# A minibinder for a PPOX class F420-dependent oxidoreductase

Our target was a PPOX class F420-dependent oxidoreductase. The site combined an aromatic patch, a largely nonpolar stretch running from a helix into a loop, and a cluster of positively charged side chains.

Here is the target sequence: MTNSSITPVAFDESLRALLDAKNFASVATLGPDGAPHNSVVWIKREGDTVLFSSTDGRQKLRNLRRDPRVSLTVFDLANPYHSAEIRGTAEILPDADKRLPHELSHKYLGIDPPAEKDEETRLIIRVVPRRVVAFSA

And here is the starting minibinder, 76 residues long: GEDEEERKRRIFERLYRQFMRKYRAIRRRAKANGMSKKDFKRAVLRLIKEYEDLADDYDVDDEFELAFQLVLIELQ

Co-folded model of the target and the binder:
């Protein structure tokens, strides 16, 4: 039995612009027993991946450690037909220097974030896309 | 029941009401006093961090997540 080939997912210029702008993403993860969980996050694109930040212990991280499947929805509020869903898998990476919250605060608000307590563990969640559904009408 | 989940709900509701009252007060002062856009954003981020820490202390930080993000959408 022959599996279908997996084509690498590359972001086109329209999708890059959508992700690089100050749009919010809705993040879907799978809880225990497959129950859906949603949250809203700031995002940063790195190449053909999308990053968001979370402290350790959040439901979405517990979910992604159990089942790395993730979906992001992003749309431009000024033109919601410019939108995309990115389905993929999550990689959870350390962020000991708290770089991503800093980059995200500057992207969205143009200011430094408040200091975080030392005991807070900040993580980078990198979404590696497997399928993109994009609209531009 | 009335145990952990109901206790967390009551704590969340109390903290959320306090948070929103303080947030609306910051918004009113910013509008009335001509606060700079950056100073307004800084004040709101400090408030969010304060309540993020409180929510974490009471293990209700997941319940607050959407509320914080809605405020951040509005700041933009």
């Amino acid at each position: 039995m022959t599996n279908s080939s997996i084509t690498p997912v590359a972001f086109d210029e329209s999708l890059r612009a959508l992700l690089d702008a100050k749009n919010f993403a809705s993040v879907a993860t799978l809880g225990p027993d497959g129950a859906p969980h949603n949250s809203v996050v700031w995002i940063k694109r790195e190449g053909d991946t999308v990053l968001f930040s979370s402290t350790d212990g959040r439901q979405k991280l517990r979910n992604l450690r159990r089942d790395p499947r993730v979906s992001l929805t992003v749309f431009d509020l000024a033109n919601p037909y410019h939108s995309a869903e990115i389905r993929g898998t999550a990689e959870i990476l350390p962020d000991a220097d708290k770089r991503l919250p800093h980059e995200l605060s500057h992207k969205y608000l143009g200011i430094d974030p408040p200091a975080e307590k030392d005991e807070e563990t900040r993580l980078i969640i990198r979404v590696v896309p497997r399928r993109v559904v994009a609209f531009s009408a | 029941g009335e145990d952990e989940e109901e206790r967390k709900r009551r704590i969340f509701e109390r903290l959320y009401r306090q948070f929103m009252r303080k947030y609306r007060a910051i918004r009113r002062r910013a509008k009335a006093n001509g606060m700079s856009k950056k100073d307004f954003k800084r004040a709101v981020l400090r408030l969010i961090k304060e309540y993020e820490d409180l929510a974490d202390d009471y293990d209700v930080d997941d319940e607050f997540e959407l509320a914080f993000q809605l405020v951040l959408i509005e700041l933009q």

Every structure and binding outcome that follows was predicted by computer rather than measured.

At the start, the binder's helix 2 lay along target L109, I111 and P114. Its helix 3 ran from target R58, Q59 and K60, past S39 and V40, to the rings of F24 and W42. Each design was built on the best one so far, which we will call the reference, and compared with it.

## Helix 3 and the neighboring charges

We begin with E65D and I73M, which made the binder hold the target more tightly in the prediction. The shorter aspartate at binder position 65 kept the salt bridge to target K60 but no longer rested against target S39. Binder M73 still met target F24 and also reached L77, as a long, flexible, nonpolar side chain can. Either mutation could have been responsible, and both were carried forward in the new reference.

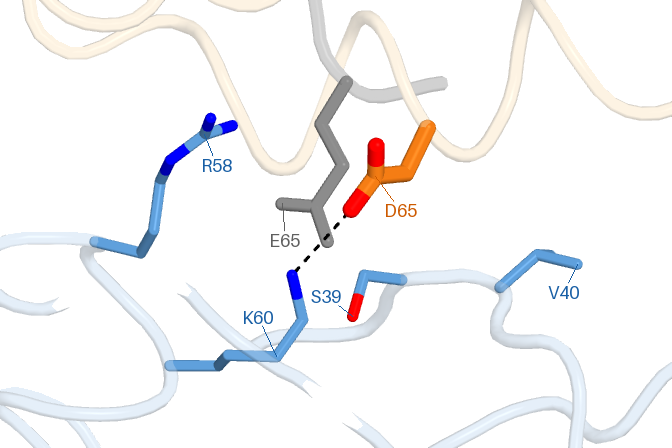
E65D is shown with the old side chain in gray, the new one in orange, and target S39, V40, R58 and K60 in blue. These views use one predicted model apiece and draw its polar contacts as dashes; the description keeps to bonds found in a majority of the models.

For D62N with L72F, the call was that predicted binding went down. Binder D62 had formed a salt bridge with target K60, which neutral asparagine could not keep. Binder F72 touched target F24 and W42 just as leucine had. The lost charge is a plausible cause, though the larger ring may also have fitted less well. We kept the reference.

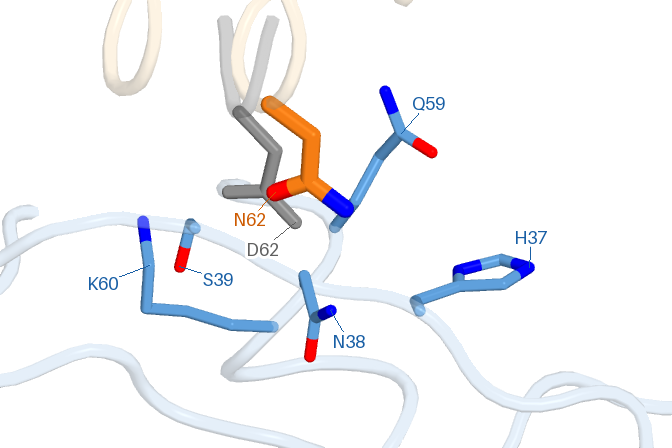
D62N is shown with target H37, N38, S39, Q59 and K60.

The next change was K49L with E52K, and the modelled hold was neither tighter nor looser. The binder gave up salt bridges to target E120 and R58, while its L49 stayed against target P114. Removing binder K49 also took a positive charge away from target R58 and R122, so losses and relief may have balanced. Neither mutation was kept.

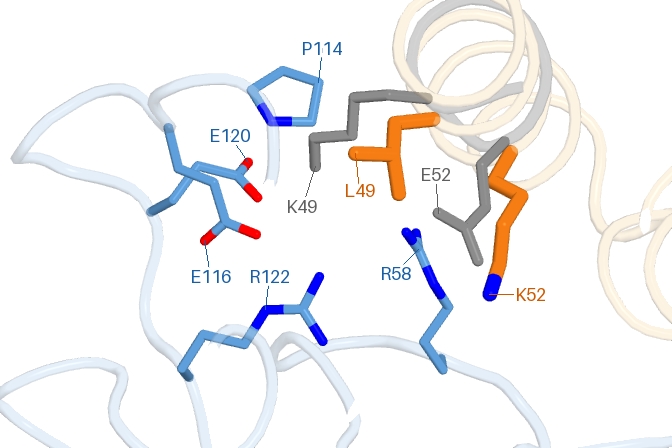
K49L and E52K appear beside target R58, P114, E116, E120 and R122.

When we looked at Q69A with M73I, the prediction was essentially unchanged binding. Even alanine at binder position 69 reached target F24 and V40, and isoleucine at 73 retained target F24 and L77. The same partners were served by different side chains, and the reference stood.

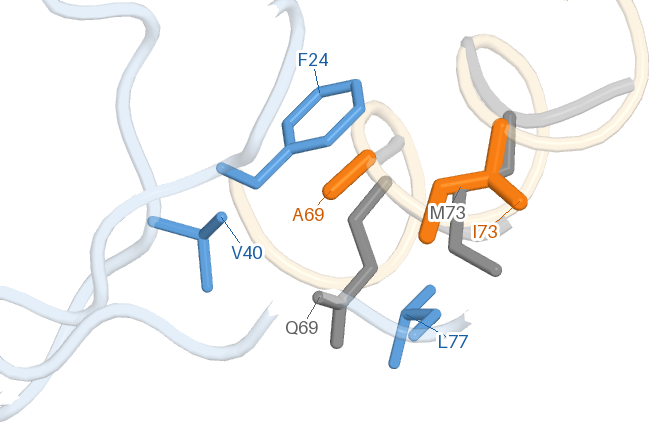
Q69A and M73I appear with target F24, V40 and L77.

With D59L and D62T, the binder was predicted to bind far more loosely. Binder D59 had made a salt bridge to target R62 and a backbone hydrogen bond to target Q59, whereas leucine only grazed R62. Binder T62 kept target Q59 but lost S39 and the bridge to K60. Stripping acids from opposite a basic surface probably explains why this design was dropped.

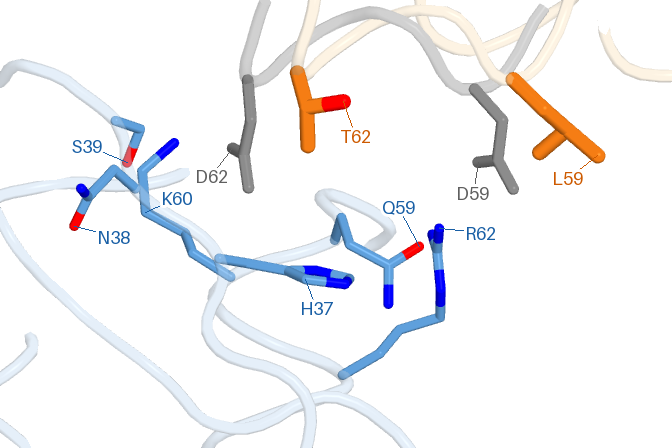
D59L and D62T are shown with target residues including S39, Q59, K60 and R62.

## Helix 2 and the binder's C-terminus

The computed call for K38V with Q76N was that binding was down. Binder K38 had lain against target I111, and binder Q76 against target F24. Both replacements were shorter and hardly reached those partners. Long polar side chains can pack through their carbon stems, so lost reach may have been the cost. The reference stayed.

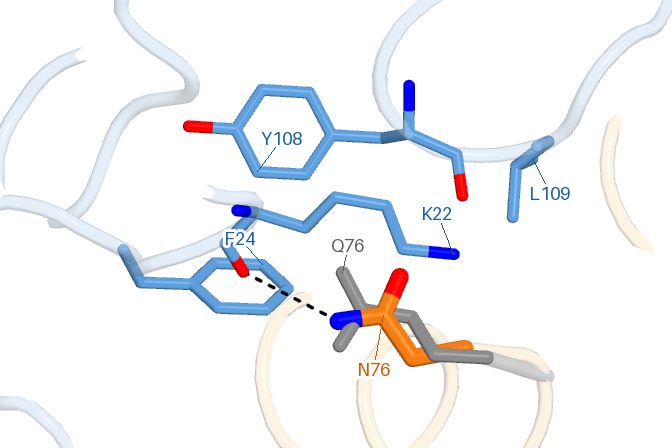
Q76N is shown with target K22, F24, Y108 and L109.

Then came L45P with R46Y, and the predicted hold was far looser. Binder L45 had nestled among target L109, I111 and P114, with binder R46 also against P114. The mutant could not be placed reliably on the target, so we cannot describe its contacts. Proline lacks the backbone hydrogen that a helix needs and may have disrupted helix 2, although the tyrosine was never tested separately. The pair was discarded.

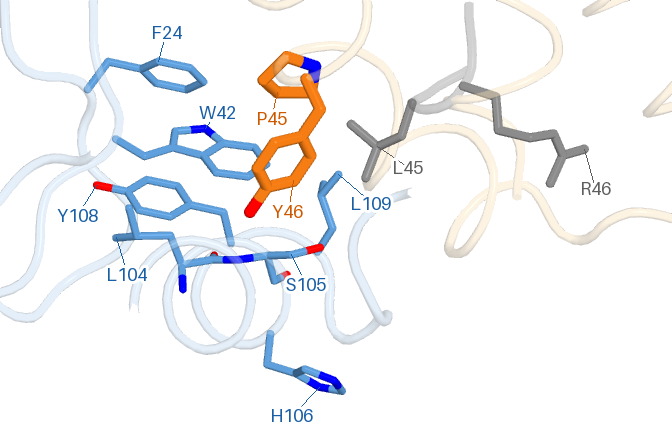
L45P and R46Y are laid onto the earlier design's pose, with target residues including F24, W42, S105, Y108 and L109.

Looking at K49F with E52L, we saw no real effect on predicted binding. Binder F49 sat against target P114, and binder L52 scarcely met target R58. Again the salt bridges to target E120 and R58 disappeared along with some repulsion, which suggests that these two charged binder residues together offered little net benefit. The reference was unchanged.

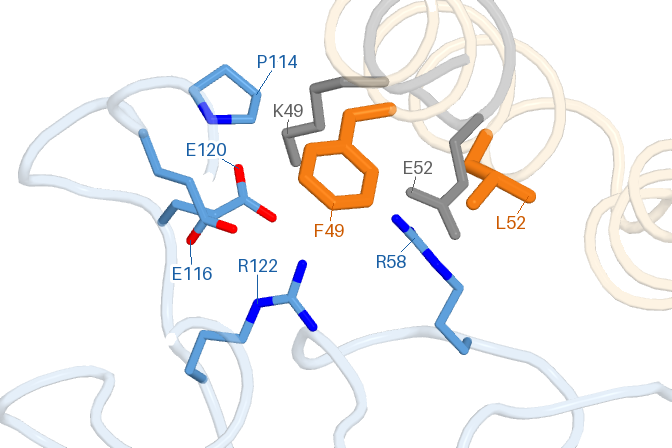
K49F and E52L appear with target R58, P114, E116, E120 and R122.

## The aromatic patch and its surroundings

As for D65E with Q69L, that binder was modelled as binding far more loosely, and it was set aside. Binder E65 still bridged to target K60, and binder L69 still touched target F24 and V40, so the local contacts do not explain the drop. Farther away, binder R46 left target P114 and binder D53 lost a salt bridge to target R58. Perhaps the new side chains shifted how the binder sat.

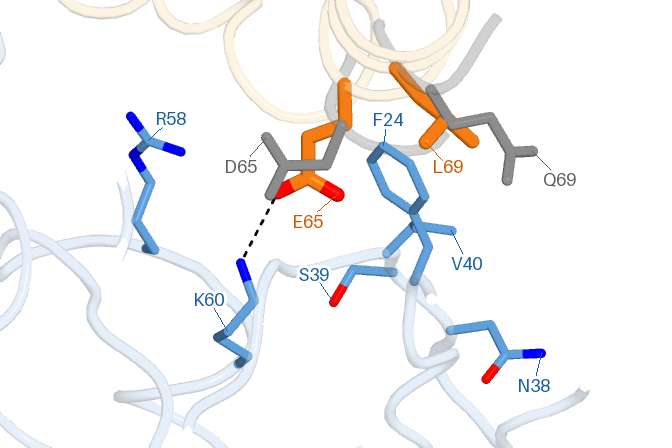
D65E and Q69L are shown with target residues including F24, V40, R58 and K60.

The call on R42M with M73W was flat predicted binding. Binder position 42 traded target I111 for P113 and P114, while tryptophan at binder position 73 kept target F24 and L77. There seemed to be room for a large ring there, but the pair brought no clear gain and was not adopted.

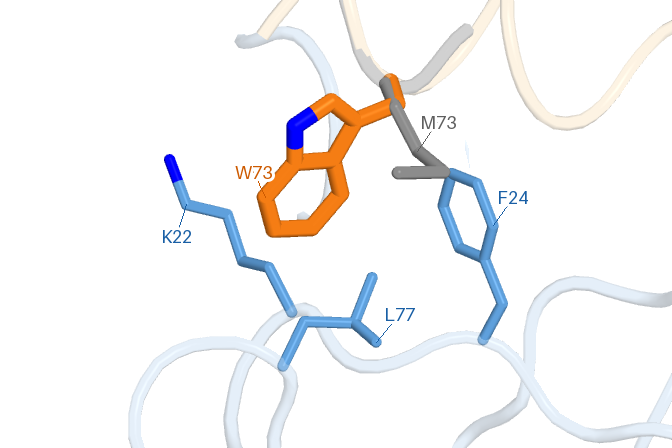
M73W appears beside target K22, F24 and L77.

Next the change was R46N with L75H, and the computed hold became far looser. Binder N46 largely withdrew from target P114, and binder H75 from target L109. The bridge between binder D53 and target R58 also vanished. A short amide and a polar ring probably made poor partners for these nonpolar surfaces, and neither went forward.

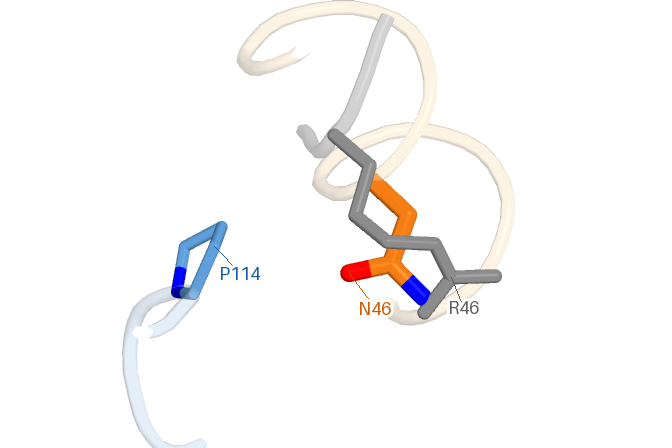
R46N is shown with target P114.

We then looked at L75M with Q76Y, which was predicted to reduce binding. Binder M75 preserved the contact with target L109. Binder Y76, however, left target F24 and only brushed K22 and Y108, and binder L72 lost F24 as well. Poorer coverage of that ring is a likely explanation, and notice that adding an aromatic residue near another did not produce stacking. The reference remained.

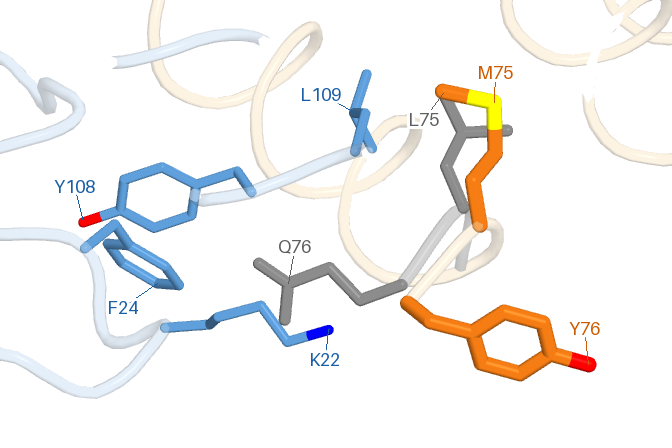
L75M and Q76Y appear with target K22, F24, Y108 and L109.

## The basic cluster

With E63K and L72F, the expected binding was far looser. Binder E63 had hydrogen-bonded to target Q59, but lysine found no lasting partner, and the backbone bond from binder D59 to Q59 went too. Binder F72 again met target F24 and W42. A positive charge so near the target's basic cluster was plausibly unfavorable, though the phenylalanine may share the blame. Both were left behind.

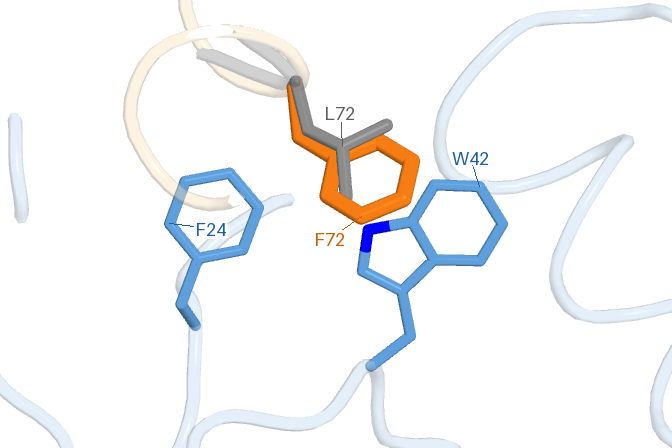
L72F is shown with target F24 and W42.

For K38E with D65Q, the modelled call was that binding fell. Binder E38 still leaned on target I111 despite its reversed charge. Binder Q65 touched target S39 but lost the salt bridge to K60. That missing bridge is the more obvious suspect, and new contacts from helix 2 apparently did not compensate. We stayed with the reference.

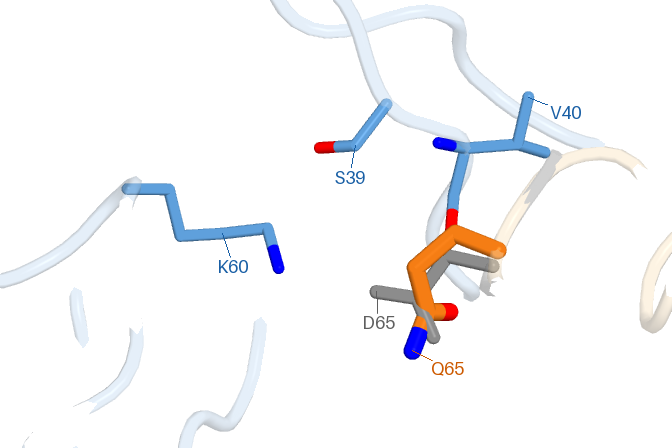
D65Q appears with target S39, V40 and K60.

The change to D62E and E63L left the predicted hold far looser. Binder E62 retained its charge, yet touched target H37 and Q59 and no longer bridged to K60. Binder L63 could not make the side-chain hydrogen bond to target Q59. This suggests that the placement of an acid mattered as well as its charge. Neither mutation was retained.

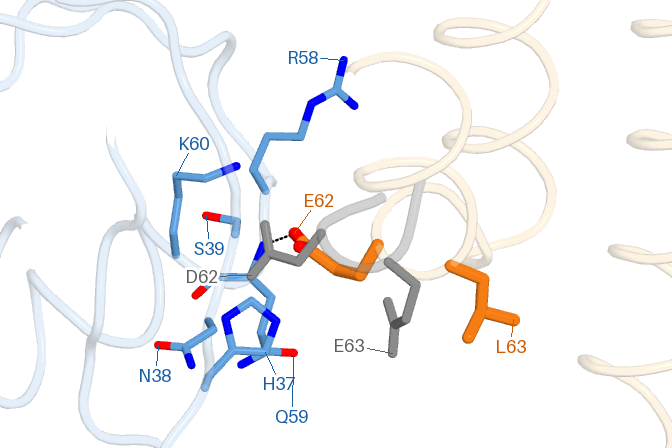
D62E and E63L are shown with target residues including H37, S39, Q59 and K60.

## Along the face of helix 3

When we looked at D56N with Q69A, the prediction was enhanced binding. Binder D56 had rested on target R58, while asparagine only skimmed G57 and R58. Binder A69 kept target F24 and V40, and binder D53 lost its bridge to target R58. These contacts offer no clear reason for the gain. Q69A had earlier made no difference alongside M73I, so we cannot credit either mutation alone. Both entered the new reference.

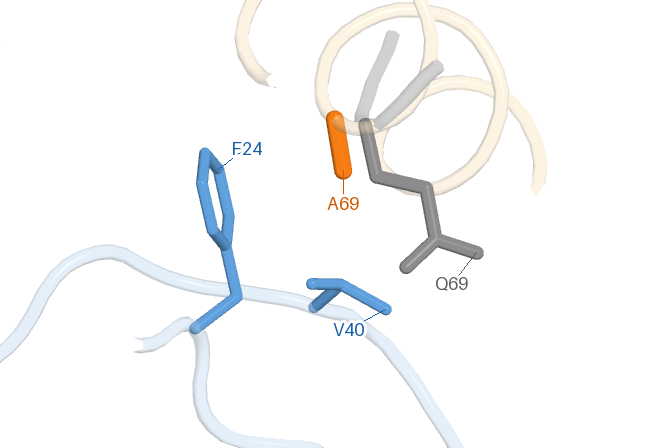
Q69A is shown with target F24 and V40.

With V60N and L72Q, the binder was computed to bind more loosely than that reference. Binder Q72 still touched target F24 and W42, but set a polar amide against their rings. Binder V60 had hardly touched the target, yet in this design its neighbors D59 and D61 lost hydrogen bonds to target Q59. Either disturbance could have mattered, and the pair was dropped.

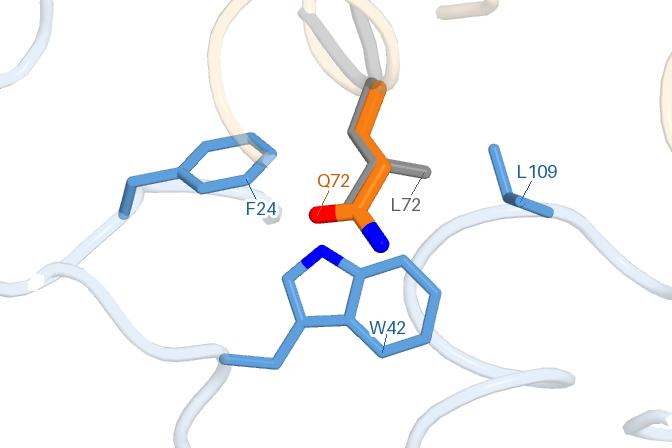
L72Q appears with target F24, W42 and L109.

The call for L66H with M73I was that predicted binding stayed level. Binder L66 had only grazed target V40, whereas histidine lay against target N38, S39 and V40 and hydrogen-bonded to the N38 backbone. Binder I73 kept target F24 but lost L77. The effects may have cancelled, or both may have been small, and the reference held.

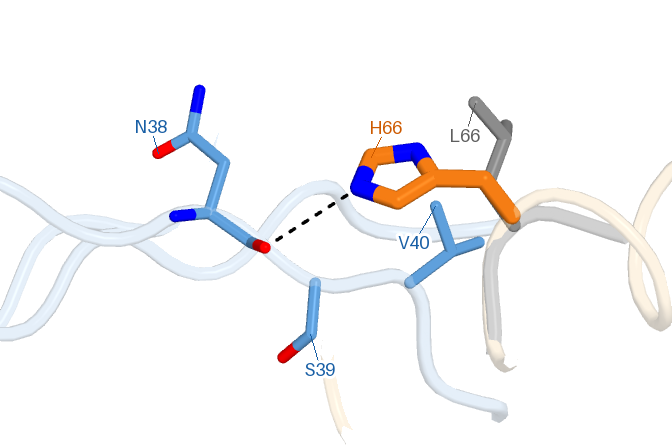
L66H is shown with target N38, S39 and V40.

The change D62N with L72F then returned on the current reference, and the modelled hold was looser. Binder N62 kept only target Q59, losing S39 and both the salt bridge and the backbone hydrogen bond to K60. Binder F72 added target L109 to its partners, but that extra packing apparently did not make up the difference. The mutations were not kept.

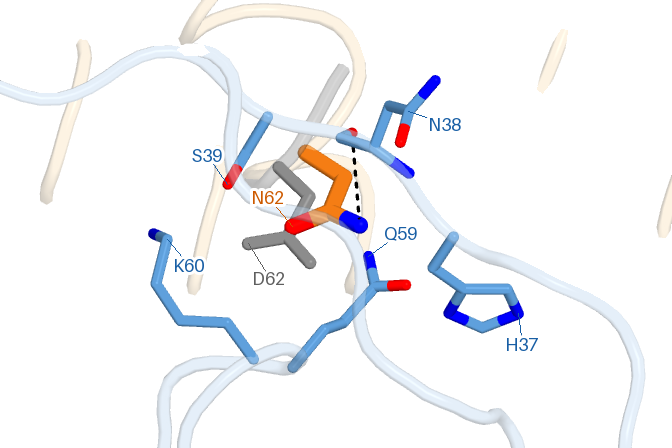
D62N appears beside target H37, N38, S39, Q59 and K60.

## The whole interface

The best design overall carried D56N, E65D, Q69A and I73M. It was predicted to bind far better than the starting design, and its interface was modelled with confidence.

Here is its sequence: GEDEEERKRRIFERLYRQFMRKYRAIRRRAKANGMSKKDFKRAVLRLIKEYEDLANDYDVDDEFDLAFALVLMELQ

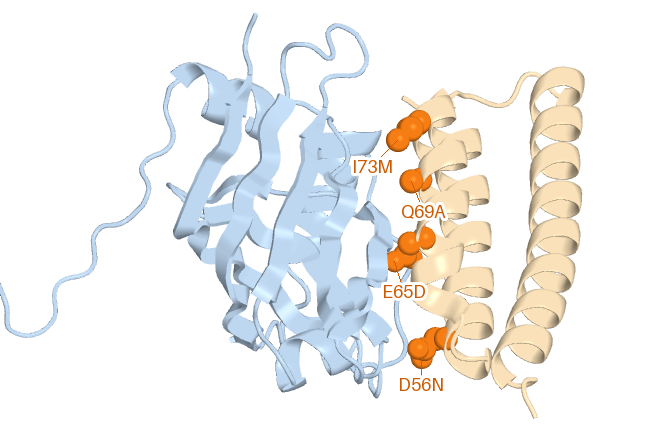
The final complex is shown with the target in pale blue, the binder in pale orange, and side chains that differ from the start as orange spheres.

So what did this target want? Mutations always came in pairs, so advice on any single position is an inference. Opposite the basic cluster, the predictions favored a run of well-placed acids. Binder D59 paired with target R62, binder D61 and E63 hydrogen-bonded to target Q59, and binder D62 and D65 converged on target K60, where short aspartates appeared to fit best.

On the nonpolar surfaces, they favored leucines: binder L45 against target L109, I111 and P114, binder L72 against target F24 and W42, and binder L75 against target L109. Long side chains at binder K38, R46 and Q76 supplied reach, while alanine sufficed at 69. Binder position 73 accepted several nonpolar residues, and 42, 49, 52 and 66 also seemed tolerant.

The predictions argued against neutralizing, reversing or lengthening the acids facing target Q59, K60 and R62, and against proline within helix 2. They also disfavored designs with leucine at binder position 69, phenylalanine or glutamine at 72, histidine at 75, tyrosine at 76, or shorter side chains at 38, 46 and 76.